User: The target is a cold-shock DNA-binding domain protein from Brevibacterium.

Target sequence: MPVGRVKWFDQEKGFGFVTSDEGDMFLHQTALPDGVKVAPGTRLEFDVVDGRRGKQVLKARLIDAVKRNRDPKKTADMIDDVITLLEDTSAGLRQGRFPDPVFSNKVAEVLRHIADDLEG

Starting nanobody, numbered sequentially along the chain: QVQLVESGGGLVQSGDSLRLSCTASGRGFHRFRLGWYRQAPGKRRELVADISRSGSTNYADSVKGRFTISRDNTKDTVYLQMNSLKPEDTAVYYCNARLTSINFHYWGKGTQVTVSS

Advisor: All structures and mutation effects here are computed, not measured in experiments.

User: What do G28L and S101F do to the nanobody?

Advisor: Predicted binding is much weaker. In the starting design, G28 in CDR1 grazes target T84, while S101 in CDR3 rests against target D77 and M78 and hydrogen-bonds to D81. The variant cannot be placed reliably. Added bulk may be responsible, but the two mutations cannot be separated.

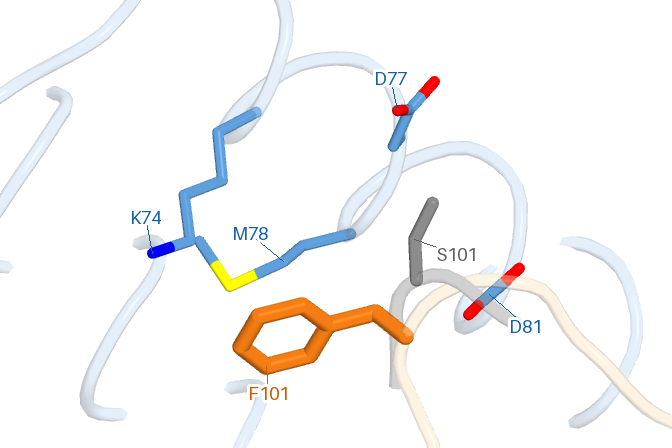
S101F near target K74, D77, M78 and D81, with the old side chain gray, the new one orange and target residues blue. Throughout, dashed lines are the polar contacts of just the one model drawn; a bond that most other predictions lack is treated as absent in the text.

User: What about I102H?

Advisor: It is expected to hurt. I102 in CDR3 nestles among target M78, D81, L85 and V110, and the histidine variant has no dependable binding geometry. A polar ring probably suits this largely hydrophobic patch poorly.

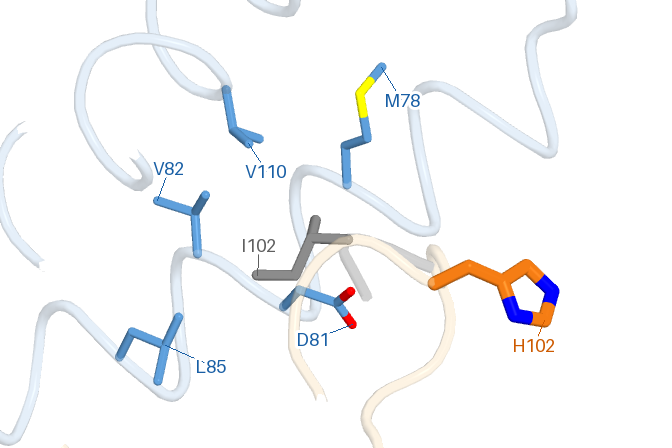
I102H beside target M78, D81, V82, L85 and V110.

User: And S101N?

Advisor: Predicted binding is essentially unchanged. Asparagine keeps serine's contacts and hydrogen bonds and also leans against target D81, so a modestly larger amide seems tolerated. The starting design remains the current lead.

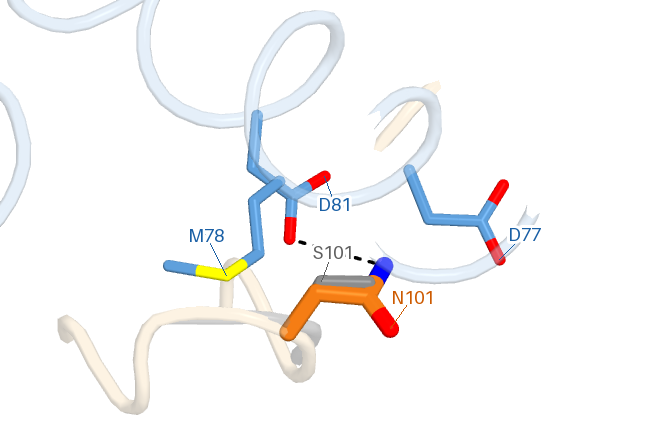
S101N with target D77, M78 and D81.

User: How do L99Y and S101R fare together?

Advisor: They underperform badly in silico. L99 in CDR3 normally lies across target D81, T84 and L85, but no trustworthy complex emerges here. Arginine might seem suited to the target's aspartates, yet either enlarged side chain could crowd the interface.

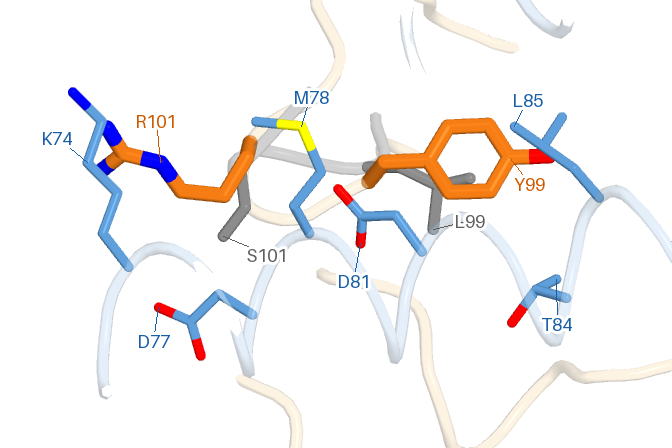
S101R and L99Y near target D77, M78, D81, T84 and L85.

User: What happens with R31Y and S101D?

Advisor: The pair is predicted to be strongly deleterious, and its placement is uncertain. Tyrosine cannot reproduce the salt bridge to target E87 made by CDR1's R31, which also contacts target T84. Aspartate puts negative charge beside target D77 and D81. Either could explain the loss.

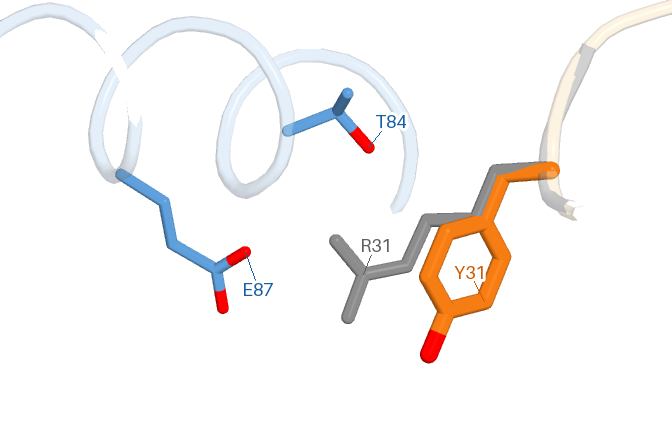
R31Y near target T84 and E87, with the variant laid onto the earlier design's pose.

User: Does N103E matter?

Advisor: It is predicted to be neutral. Both side chains at this CDR3 position only brush target K106, so the new charge apparently finds no useful partner.

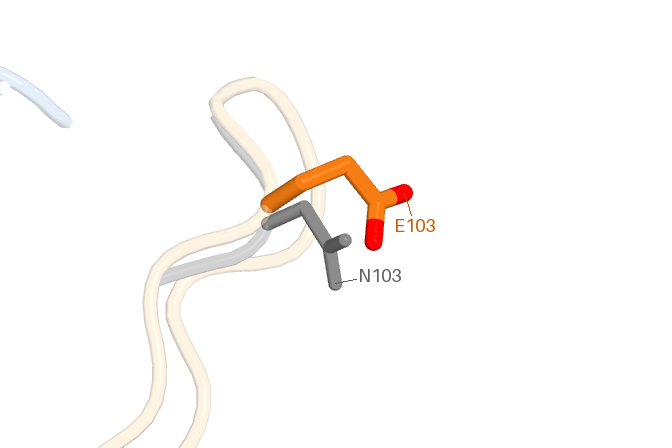
N103E, with no target residue close enough to draw.

User: What does F104L do?

Advisor: Predicted binding is reduced. F104 in CDR3 sits against target L85, F103 and K106, and with leucine the binding mode becomes uncertain. A smaller, nonaromatic side chain probably covers this surface less well.

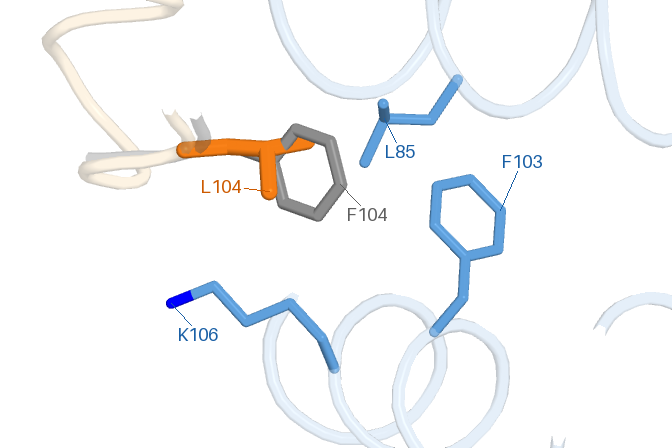
F104L beside target L85, F103 and K106.

User: How about T100I with I102G?

Advisor: This variant underperforms in silico. In CDR3, T100 only skims target D81, whereas I100 touches target D77 and makes a backbone hydrogen bond to D81. G102, however, gives up the contacts with target M78, L85 and V110, and binder F104 loses target F103. The lost hydrophobic burial plausibly outweighs the gains, though neither mutation is isolated.

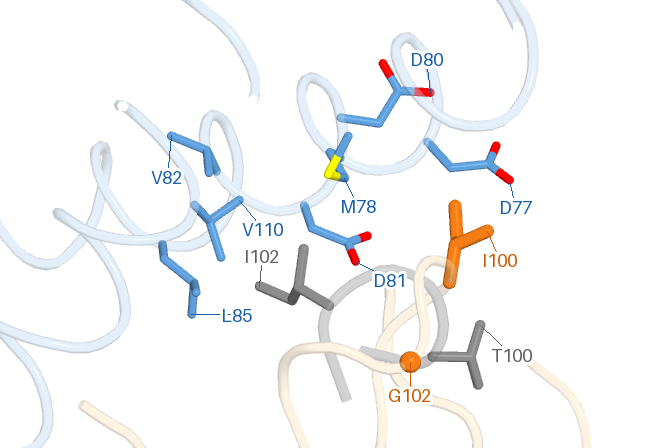
I102G and T100I near target D77, M78, D81, L85 and V110.

User: And R53N?

Advisor: Predicted binding is about the same. R53 in CDR2 scarcely reaches target D81, and asparagine makes no consistent contact, suggesting a peripheral position. Binder R31 trades target T84 and E87 for a salt bridge to target D80, with no net benefit.

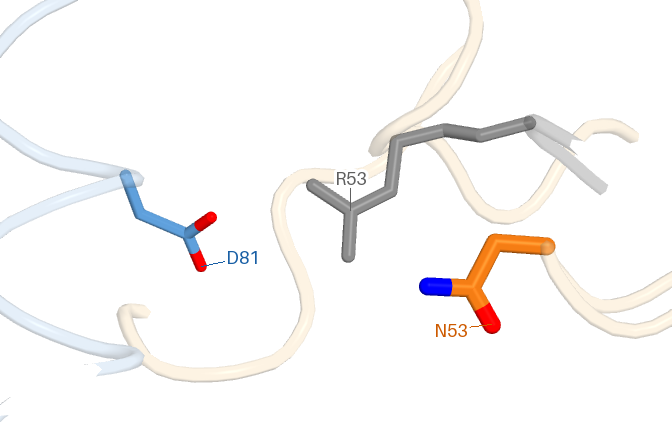
R53N with target D81.

User: What is the effect of F32Y?

Advisor: Predicted binding is improved, and this variant becomes the current lead. F32 in CDR1 only grazes target T84, while tyrosine settles against it. Binder Q1 gains a hydrogen bond to target D100 and binder R27 reaches target A91, although R31 and I102 each lose a hydrogen bond. The closer fit may explain the gain, as the new hydroxyl shows no hydrogen bond to the target.

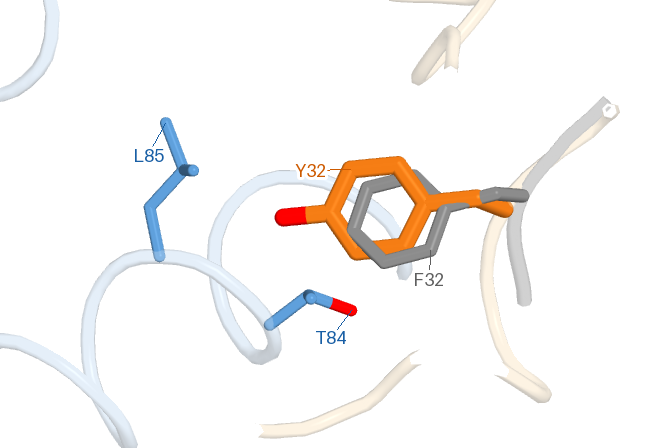
F32Y beside target T84 and L85.

User: What about R31K on that background?

Advisor: It is predicted to be neutral and is not kept. Lysine preserves both the contact with target T84 and the salt bridge to E87, so either long, positive side chain seems adequate.

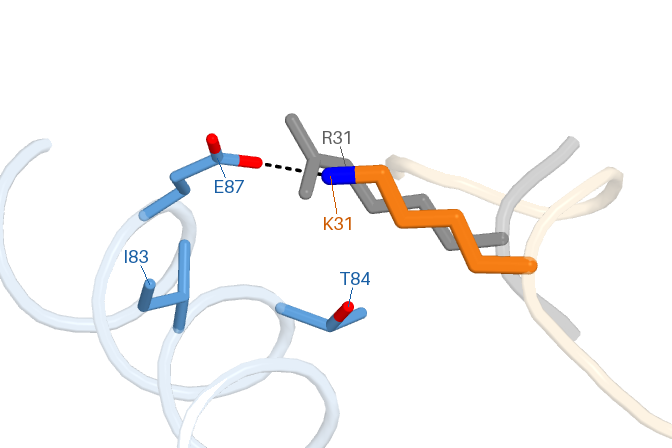
R31K with target I83, T84 and E87.

User: How does S101M fare?

Advisor: Predicted binding is far weaker. Methionine retains the contacts with target D77 and M78 and adds K74 and D81, but loses serine's side-chain hydrogen bond to D81. Binder R27 also leaves target A91. These changes do not clearly explain so large a drop, though a long side chain may fit awkwardly against the helix.

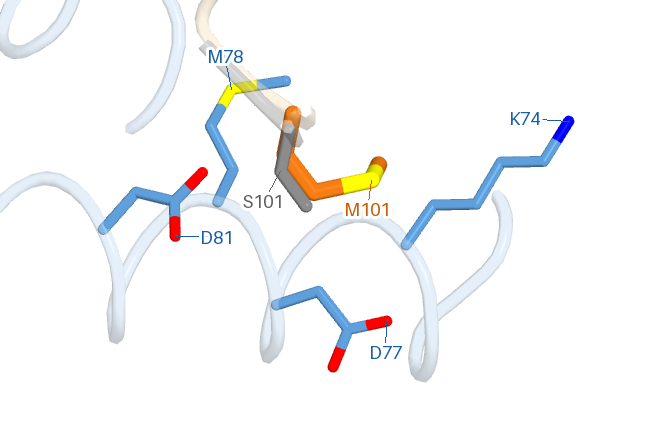
S101M near target K74, D77, M78 and D81.

User: And S101A?

Advisor: It outperforms the current lead in silico and replaces it, so F32Y and S101A are carried forward. Alanine still touches target D77 and M78 and keeps the backbone hydrogen bond to D81, while binder I102 regains its own backbone bond to D81. Serine's hydroxyl thus appears dispensable, which points to size as methionine's problem. A methyl group may let the loop sit more snugly.

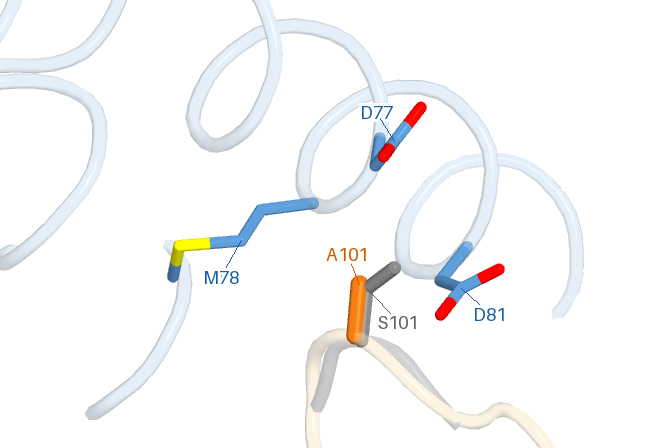
S101A with target D77, M78 and D81.

User: What does A101Y do?

Advisor: It is expected to hurt greatly. Alanine's fit against target D77, M78 and D81 gives way to an unreliable complex. There is probably too little room for a ring, consistent with the earlier variant containing S101F.

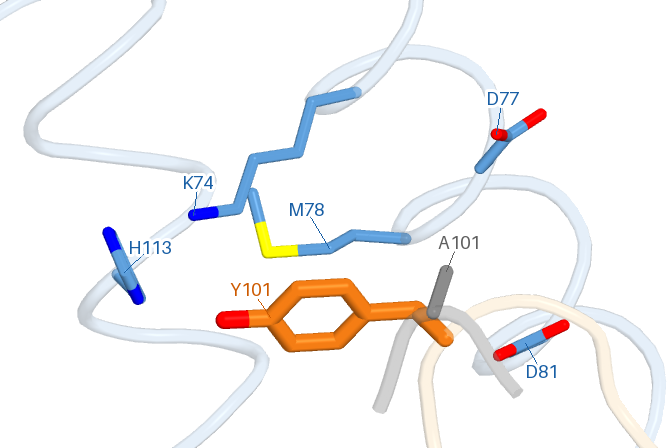
A101Y near target K74, D77, M78, D81 and H113.

User: How about Y32Q with L99I?

Advisor: Predicted binding is sharply reduced, with no well-defined placement. Glutamine removes the ring that meets target T84, and isoleucine moves the branch point of the side chain lying over target D81, T84 and L85. Either could spoil the fit.

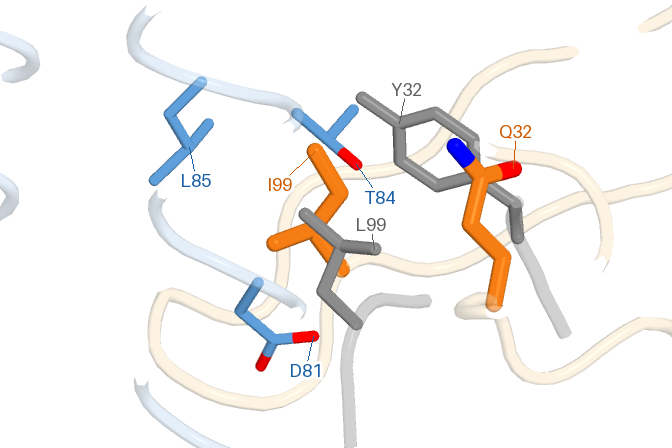
L99I and Y32Q beside target D81, T84 and L85.

User: And Y32N with I102L?

Advisor: This pair falls far short of the current lead in silico, and its binding geometry is unresolved. The ring against target T84 is again removed, while leucine reshapes the side chain among target M78, L85 and V110. I102L cannot be judged separately.

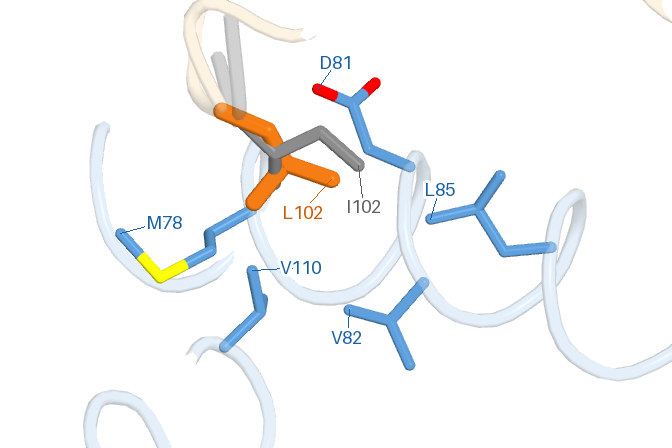
I102L near target M78, D81, V82, L85 and V110.

User: What does L99Y do alone?

Advisor: It is predicted to be highly deleterious, leaving no credible arrangement on the target. Tyrosine is probably too bulky for leucine's place over target D81, T84 and L85. This mutation might therefore account for the earlier loss alongside S101R.

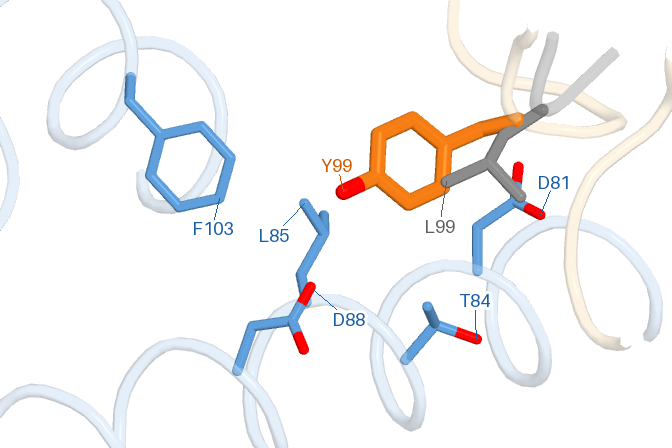
L99Y beside target D81, T84, L85, D88 and F103.

User: What happens with G28N and F104W?

Advisor: Predicted binding is stronger, and both mutations join the current lead. G28 has no lasting contact, whereas N28 touches target T84 and hydrogen-bonds to E87. W104 keeps target L85, F103 and K106 and extends to V102. Binder R31 also recovers its hydrogen bond to target T84. The amide and the broader ring both look useful, but neither can be credited alone.

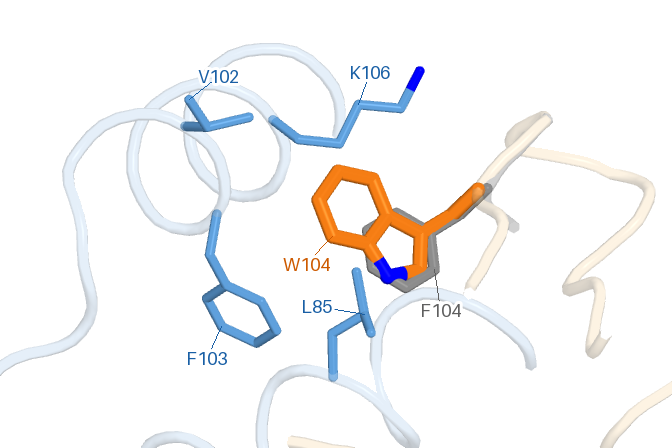
F104W with target L85, V102, F103 and K106.

User: And Y32D?

Advisor: It is expected to hurt substantially. Aspartate loses tyrosine's contact with target T84, as do binder N28 and R31, and N28 also loses its hydrogen bond to target E87. The ring may support the surrounding CDR1 loop, and negative charge is probably unwelcome near this acidic helix.

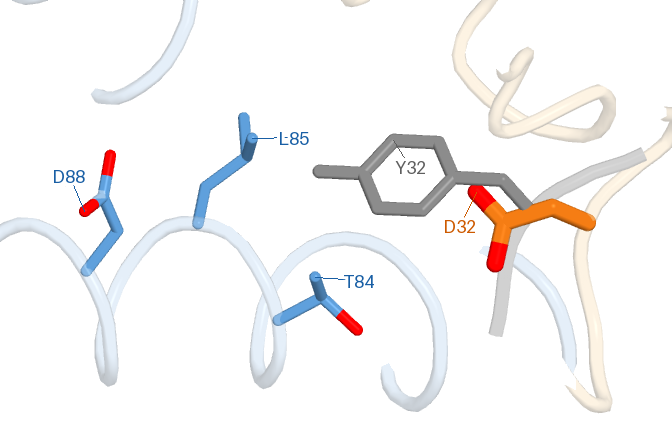
Y32D near target T84, L85 and D88.

User: Which design is best overall?

Advisor: The one combining G28N, F32Y, S101A and F104W. Its predicted binding is far stronger than that of the starting design, and its interface is modelled with confidence.

Final sequence: QVQLVESGGGLVQSGDSLRLSCTASGRNFHRYRLGWYRQAPGKRRELVADISRSGSTNYADSVKGRFTISRDNTKDTVYLQMNSLKPEDTAVYYCNARLTAINWHYWGKGTQVTVSS

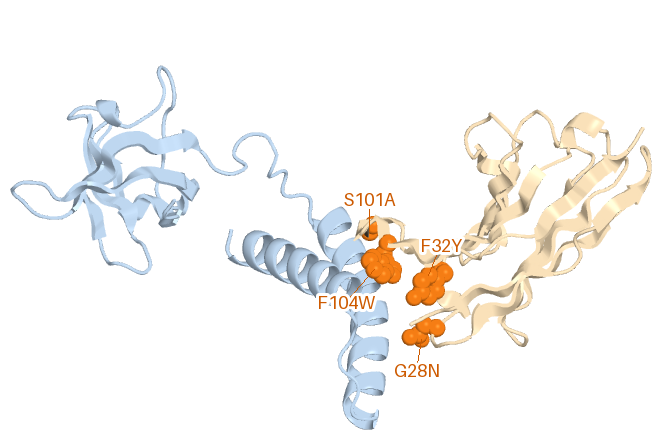
The whole final complex, with the target pale blue, the binder pale orange and side chains that differ from the start as orange spheres.

User: What does this target want from a binder?

Advisor: The predictions favor a close fit along the acidic helix running through target D77, D81, T84 and E87, plus hydrophobic cover for target M78, L85, V102, F103 and V110.

CDR3 carries much of the interface, with backbone hydrogen bonds from binder positions 100 to 102 to target D81. The favored side chains are leucine at 99, something small at 101, preferably alanine, isoleucine at 102 and an aromatic at 104.

In CDR1, the predictions favor an aromatic at 32, preferably tyrosine, against target T84, and arginine or lysine at 31 for target E87. N28 adds a hydrogen bond there, though its predicted benefit is seen only together with W104. Framework Q1 contributes contacts with target D88 and F103, while binder positions 53 and 103 tolerate the substitutions tried.

The changes to avoid, by these predictions, are long or bulky side chains at 101, tyrosine at 99, histidine at 102, a smaller side chain at 104 and small polar or acidic replacements for the ring at 32.